Interviewer: The target is a DUF4254 domain-containing protein from Cellulomonas: MPILWCAHTDADQRGLLEALADWVSWLKDRYRLDHRVVPECWAQHSELVEELSALHLAWQVAYASTSPADAALTWHERFAMARIRFGDWVARTGCRPDAHRPPL

The starting binder is a nanobody, numbered sequentially along its chain: QVQLVESGGGSVQAGGSLRLSCAASGTIADFIIVGWFRQAPGKEREGVAALERLIGKTYYADSVKGRFTVSLDNAKNTVYLQMNSLKPEDTALYYCAAGALLKGSWSSAGNYDYWGQGTQVTVSA

Predicted complex (target, then binder):
């Protein structure tokens, strides 16, 4: 079941971010993603939280022992498209590597 | 259906060690998060330790860091909790738990779909 972020208070969302933040840190290192794709302030941009959360849950399913052999390929295809969207969204924010700019 | 059965509980003096085991009747490899909770009389159940299986990240409550170690033996379908330097405040009923996905906090009971019946750990001063 996906996370419906908008149904949670800010305090509840901080708790829900624990697992996602750990995974995003791993993802950035594993795939060598720079700040133009996943900035340090990613958790403060609702569009990034939504898509990263969906990617995280889908990734866990894709790597479950019961998944079809091609599930990880499908995940990587969707991730490739998501990286393009992240780049576009991050470019619109004007955020710098260590300086968050509030969303418009 | 998965059944979880804990063992290895008992009584020990402060400073001692115990190793808890949690045997799964199904395939533990189907779960992303496995872990241990405990409940002392009159207290709420709390997360003790957990292991996320894909990356291999381990999580610990602050009160047990450096003393407890969670591990998994996939071949035996068994989760372990090694408890060292035990204190009287570690006295509790210890539960094994497993969840299909890790969605929120590792210490939230809501992440876990299956639960064991518990094994008692008693630490004497």

Designer: All structures and outcomes here are computed predictions, not measurements.

Interviewer: Would you expect D30E, in the binder's CDR1, to loosen its hold on the target?

Designer: No, the predicted hold is about the same. Asp30 hydrogen-bonds to Ser65 in a target loop, while the longer glutamate only brushes Ser65 and Thr66. That bond seems dispensable here, but with nothing gained, the starting design remains the current lead.

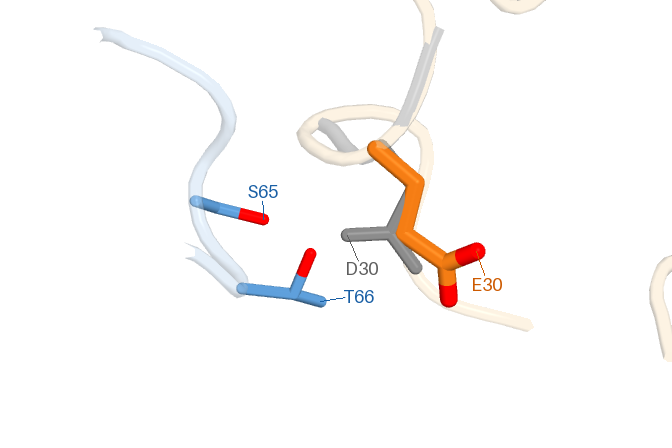
D30E beside target Ser65 and Thr66, with the old side chain gray, the new one orange and target residues blue. Each close-up shows one of several predicted models, with close polar atoms joined by dashes; the text follows the consensus of the predictions, so the two can differ.

Interviewer: Does L102Y, in CDR3, leave predicted binding unchanged?

Designer: No, it goes up. Like leucine, tyrosine rests against target Ala19 and hydrogen-bonds through its backbone to Gln60. The gains are nearby: binder Gly104 forms a backbone-to-backbone hydrogen bond with Ala19, and binder Trp106 a backbone bond to Glu18. The ring may seat CDR3 better against this helix. L102Y joins the current lead.

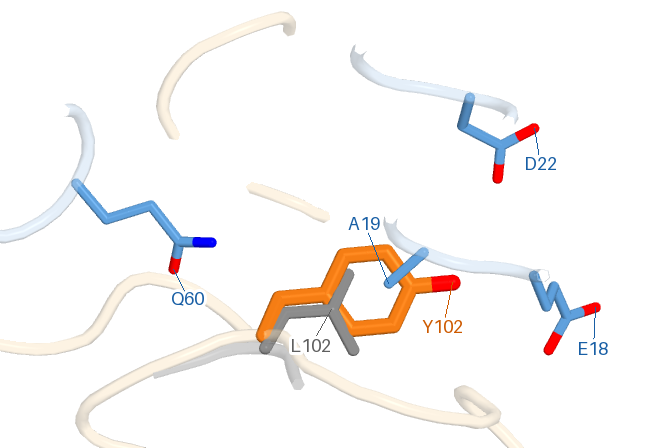
L102Y with target Glu18, Ala19, Asp22 and Gln60.

Interviewer: After I32S, in CDR1, is the binder predicted to attach better?

Designer: No, far less well. Ile32 lies against target Gln60, and with serine there is no reliable bound arrangement to inspect. The current lead may depend on the bulk that this small, polar residue removes, so isoleucine stays.

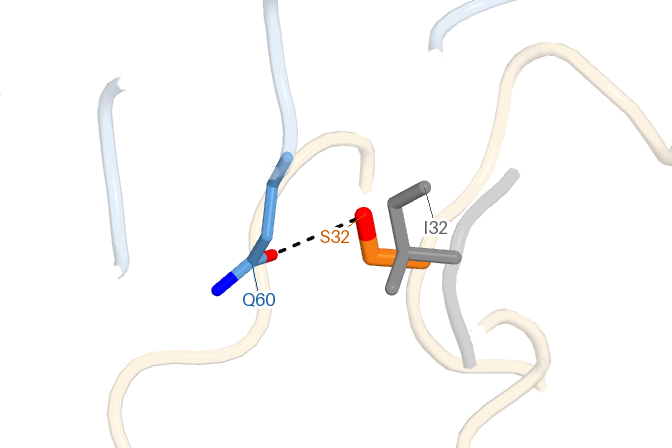
I32S with target Gln60.

Interviewer: Does L54I, in CDR2, improve predicted binding, or is it a liability?

Designer: It's a liability. Leu54 nestles against target Trp59, Gln60 and Tyr63, whereas isoleucine keeps only Trp59. Both are hydrophobic and equal in size, but isoleucine branches closer to the backbone, which probably suits this aromatic patch less well. Leucine stays.

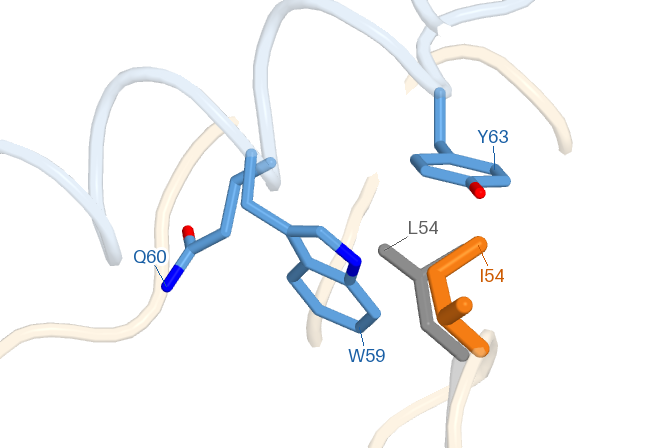
L54I with target Trp59, Gln60 and Tyr63.

Interviewer: Do L54R and L101F together make this a weaker binder in the prediction?

Designer: Yes, much weaker, with no dependable placement on the target. Arginine puts a charge where Leu54 meets the target's aromatic rings, and phenylalanine adds bulk where CDR3's Leu101 touches target Gln60. Either could be responsible, and neither is kept.

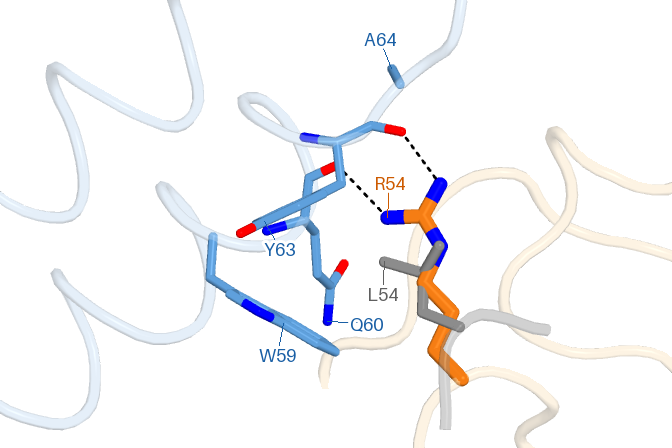
L54R with target Trp59, Gln60, Tyr63 and Ala64.

Interviewer: Would you expect Y102I to loosen the hold?

Designer: Yes, the predicted hold loosens. Isoleucine retains the backbone bond to target Gln60 but leans on His56 instead of Ala19. Binder Lys57 and Tyr59 stop packing against target Asp22, and binder Gly104 loses its bond to Ala19. This suggests the tyrosine helps position its neighbours, and it stays.

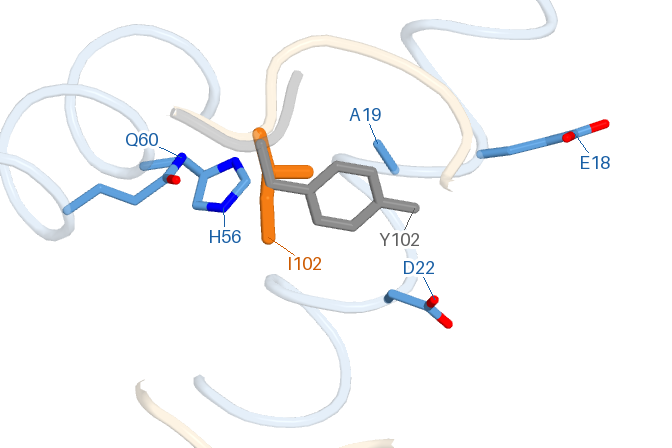
Y102I with target Glu18, Ala19, Asp22, His56 and Gln60.

Interviewer: Does S105F, in CDR3, leave predicted binding unchanged?

Designer: Yes, essentially. Serine's hydrogen bond to target Glu18 gives way to a ring lying against Asp12, Gly15 and Leu16. Binder Ile55 gains packing on target Asp22 while binder Tyr59 loses it, and the backbone bonds from Gly104 and Trp106 disappear. Gains and losses apparently cancel, so the current lead keeps serine.

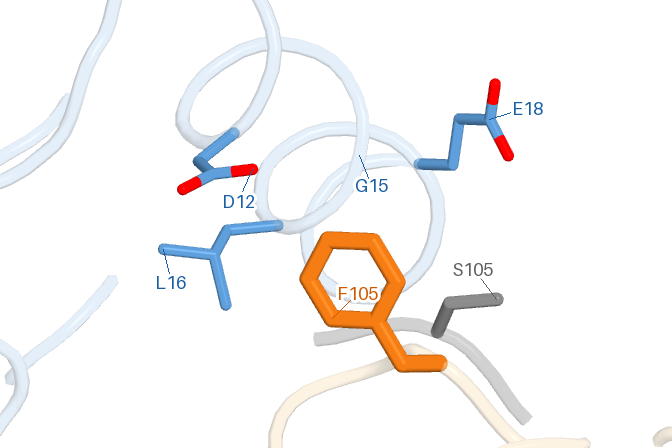
S105F with target Asp12, Gly15, Leu16 and Glu18.

Interviewer: With I32Q, is the binder predicted to attach better than before?

Designer: No, much less well, and it finds no convincing position on the target. Glutamine is longer than serine, yet it too fails to replace isoleucine against target Gln60. In this version of the binder, nonpolar packing there seems to matter, and Ile32 stays.

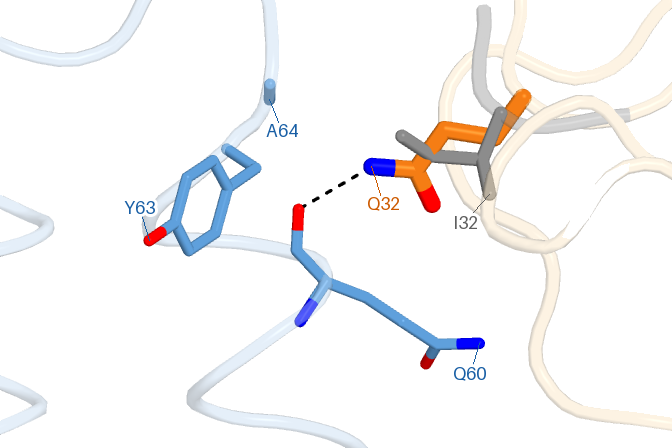
I32Q with target Gln60, Tyr63 and Ala64.

Interviewer: Does pairing D30Q with G104K improve predicted binding, or is it a liability?

Designer: It's a severe liability, leaving the bound arrangement uncertain. Glutamine removes the charge from the residue that bonds to target Ser65. Lysine adds a long, charged side chain where CDR3's Gly104 bonds to the backbone of target Ala19. Crowding there is plausible, but this candidate can't separate the mutations. Both are dropped.

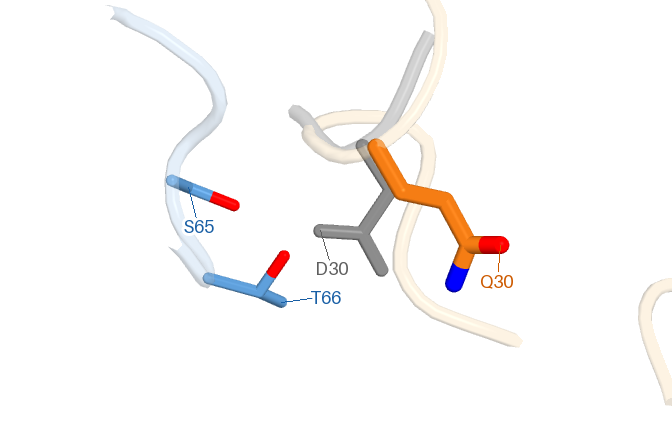
D30Q with target Ser65 and Thr66, the variant laid onto the earlier design's pose.

Interviewer: Does Y59F, in CDR2, make this a weaker binder?

Designer: No, a stronger one, as predicted. Without the hydroxyl, the ring loses its hydrogen bond to target Asp22 and only grazes it. Binder Tyr102 now packs against Asp22 and hydrogen-bonds to it, and binder Ser105 gains a backbone-to-backbone bond with target Gly15. Binder Ile55 leaves target Trp59, and the backbone bonds from Gly104 and Trp106 go. Asp22 may be better served by its new partner. Y59F enters the current lead.

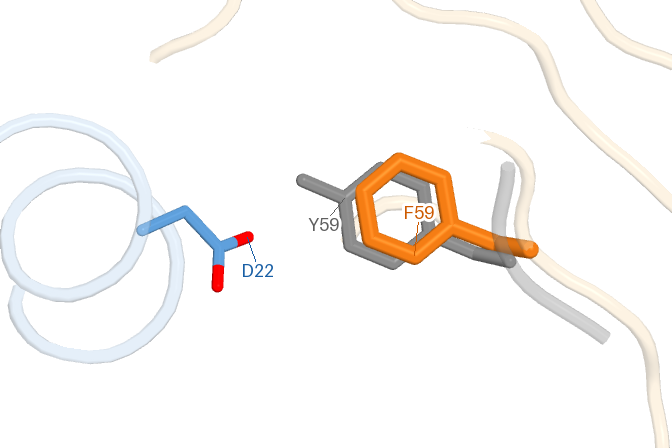
Y59F with target Asp22.

Interviewer: Would you expect E52Y, in CDR2, together with G104N to loosen the hold?

Designer: No, the predicted hold tightens. Glu52 hardly reaches target Trp59, whereas tyrosine hydrogen-bonds to His56. Gly104 only skims the target helix, whereas asparagine fits against Gly15 and Leu16 and bonds to Leu16's backbone. Binder Ile55 also trades target Trp23 for Trp59. Both new side chains fill lightly used positions, so either or both may help. The current lead takes both.

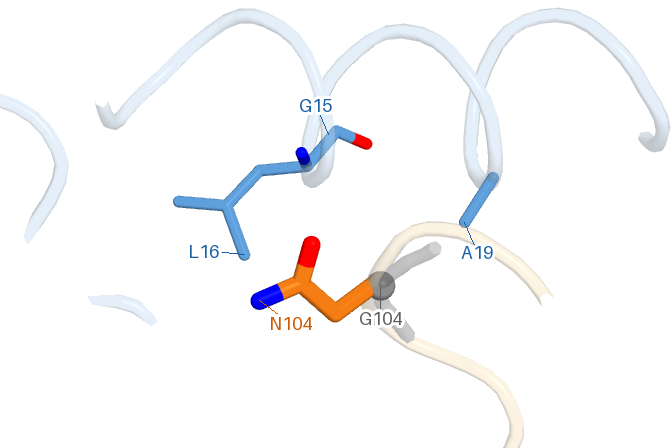
G104N with target Gly15, Leu16 and Ala19.

Interviewer: Does A100L, in CDR3, leave predicted binding unchanged?

Designer: Yes, about unchanged. Neither alanine nor leucine makes lasting contact with the target, so the extra hydrophobic surface presumably has nothing to meet. Ala100 stays.

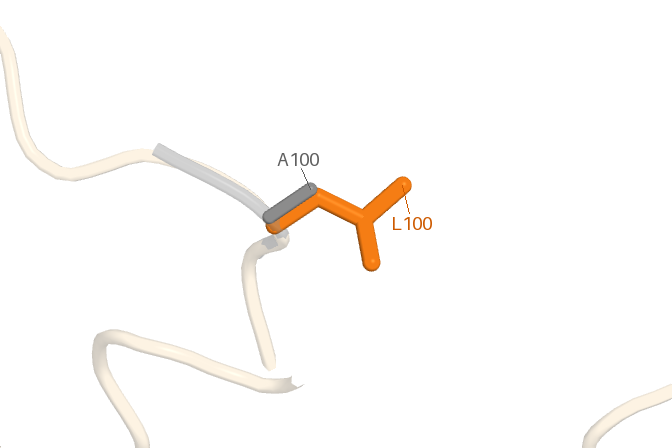
A100L, with no target residue close enough to be drawn.

Interviewer: After L54Y and N104G, is the binder predicted to attach better?

Designer: No, far less well. Tyr54 lies against target Trp59, as leucine does in the current lead, but neighbouring Ile55 loses that contact. Glycine gives up asparagine's packing on target Gly15 and Leu16 and its hydrogen bond. Earlier leads manage with glycine, so the larger ring at 54 may contribute, though the blame can't be divided. Neither mutation is kept.

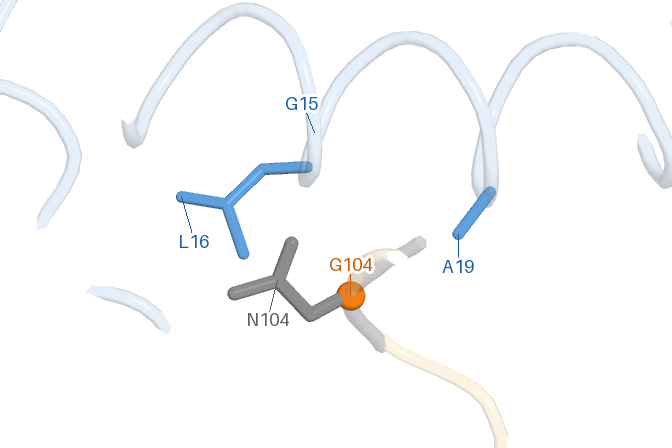
N104G with target Gly15, Leu16 and Ala19.

Interviewer: Does Y52W improve predicted binding, or is it a liability?

Designer: It's a liability. Tryptophan settles against target Asp22 and Trp23, giving up tyrosine's hydrogen bond to His56. Binder Lys57 also loses packing on target Asp22, and binder Lys103 on target Ile3. The bigger ring probably disturbs its neighbours while lacking the well-placed hydroxyl. Tyr52 stays.

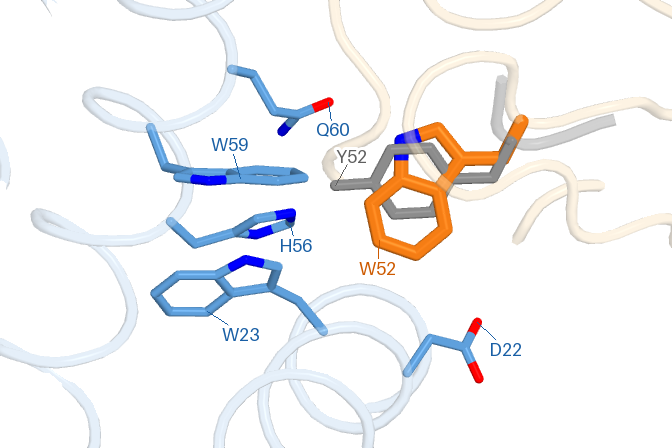
Y52W with target Asp22, Trp23, His56, Trp59 and Gln60.

Interviewer: Does L101A make this a weaker binder?

Designer: No, predicted binding is about the same. Alanine scarcely reaches target Gln60, which leucine presses against, but binder Tyr52 gains a hydrogen bond to Gln60 that may compensate. The current lead keeps Leu101.

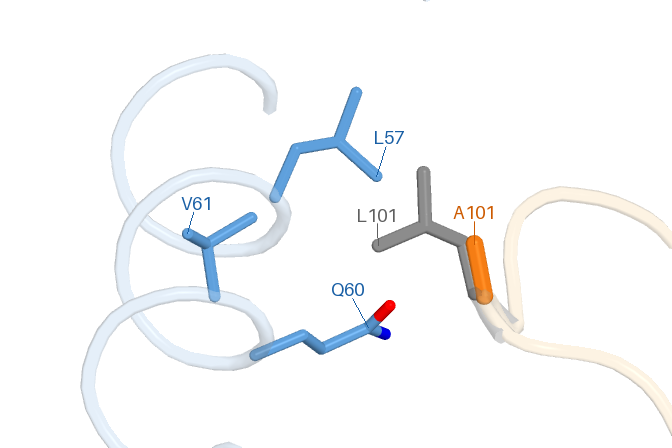
L101A with target Leu57, Gln60 and Val61.

Interviewer: Would you expect I32S, made on the current lead, to loosen the hold?

Designer: No, this time the predicted hold tightens, and the mutation is kept. Serine replaces isoleucine's packing on target Gln60 with a hydrogen bond, which suits glutamine's amide. The same mutation fares very badly before Y59F, E52Y and G104N are present. Perhaps they steady the binder enough for a small polar residue to find its partner, though the contacts don't establish that.

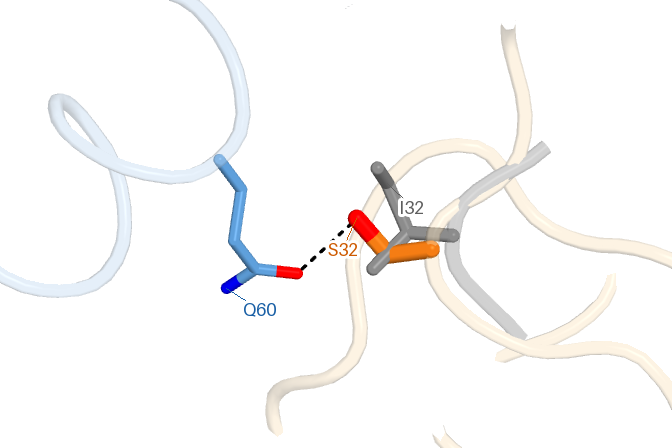
I32S with target Gln60.

Interviewer: Which design is best overall?

Designer: That candidate, carrying I32S, E52Y, Y59F, L102Y and G104N. It is predicted to bind far better than the start, with a confidently modelled interface: QVQLVESGGGSVQAGGSLRLSCAASGTIADFSIVGWFRQAPGKEREGVAALYRLIGKTFYADSVKGRFTVSLDNAKNTVYLQMNSLKPEDTALYYCAAGALYKNSWSSAGNYDYWGQGTQVTVSA

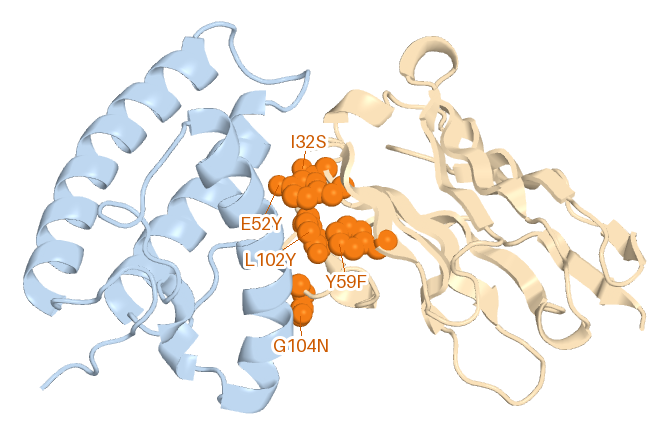
The whole final complex, with the target pale blue, the binder pale orange and side chains that differ from the start as orange spheres.

Interviewer: What does this target want from a binder?

Designer: The predictions favor covering two helical stretches of the target, Gly15 to Trp26 and His56 to Tyr63. Its aromatic residues suit aliphatic partners: binder Leu54 against Trp59 and Tyr63, and Ile55 against Trp26 and Trp59. Target Asp22 takes a salt bridge from binder Lys57, a hydrogen bond from Tyr102 and packing from Phe59, which does better without a hydroxyl. Binder Tyr102 also links the two stretches by touching Ala19 and bonding through its backbone to Gln60.

Binder Tyr52, bonding to target His56, and Asn104, against target Gly15 and Leu16, are favored as a pair. Small, polar Ser32 suits target Gln60, but only in the later background. Binder positions 30, 100, 101 and 105 each tolerate a substitution without gaining from it.

The predictions argue against isoleucine at binder positions 54 and 102, tryptophan at 52 and, at least early on, glutamine at 32. Arginine or tyrosine at 54, phenylalanine at 101, glutamine at 30, and lysine or a return to glycine at 104 are suspect, though each fails only alongside another mutation.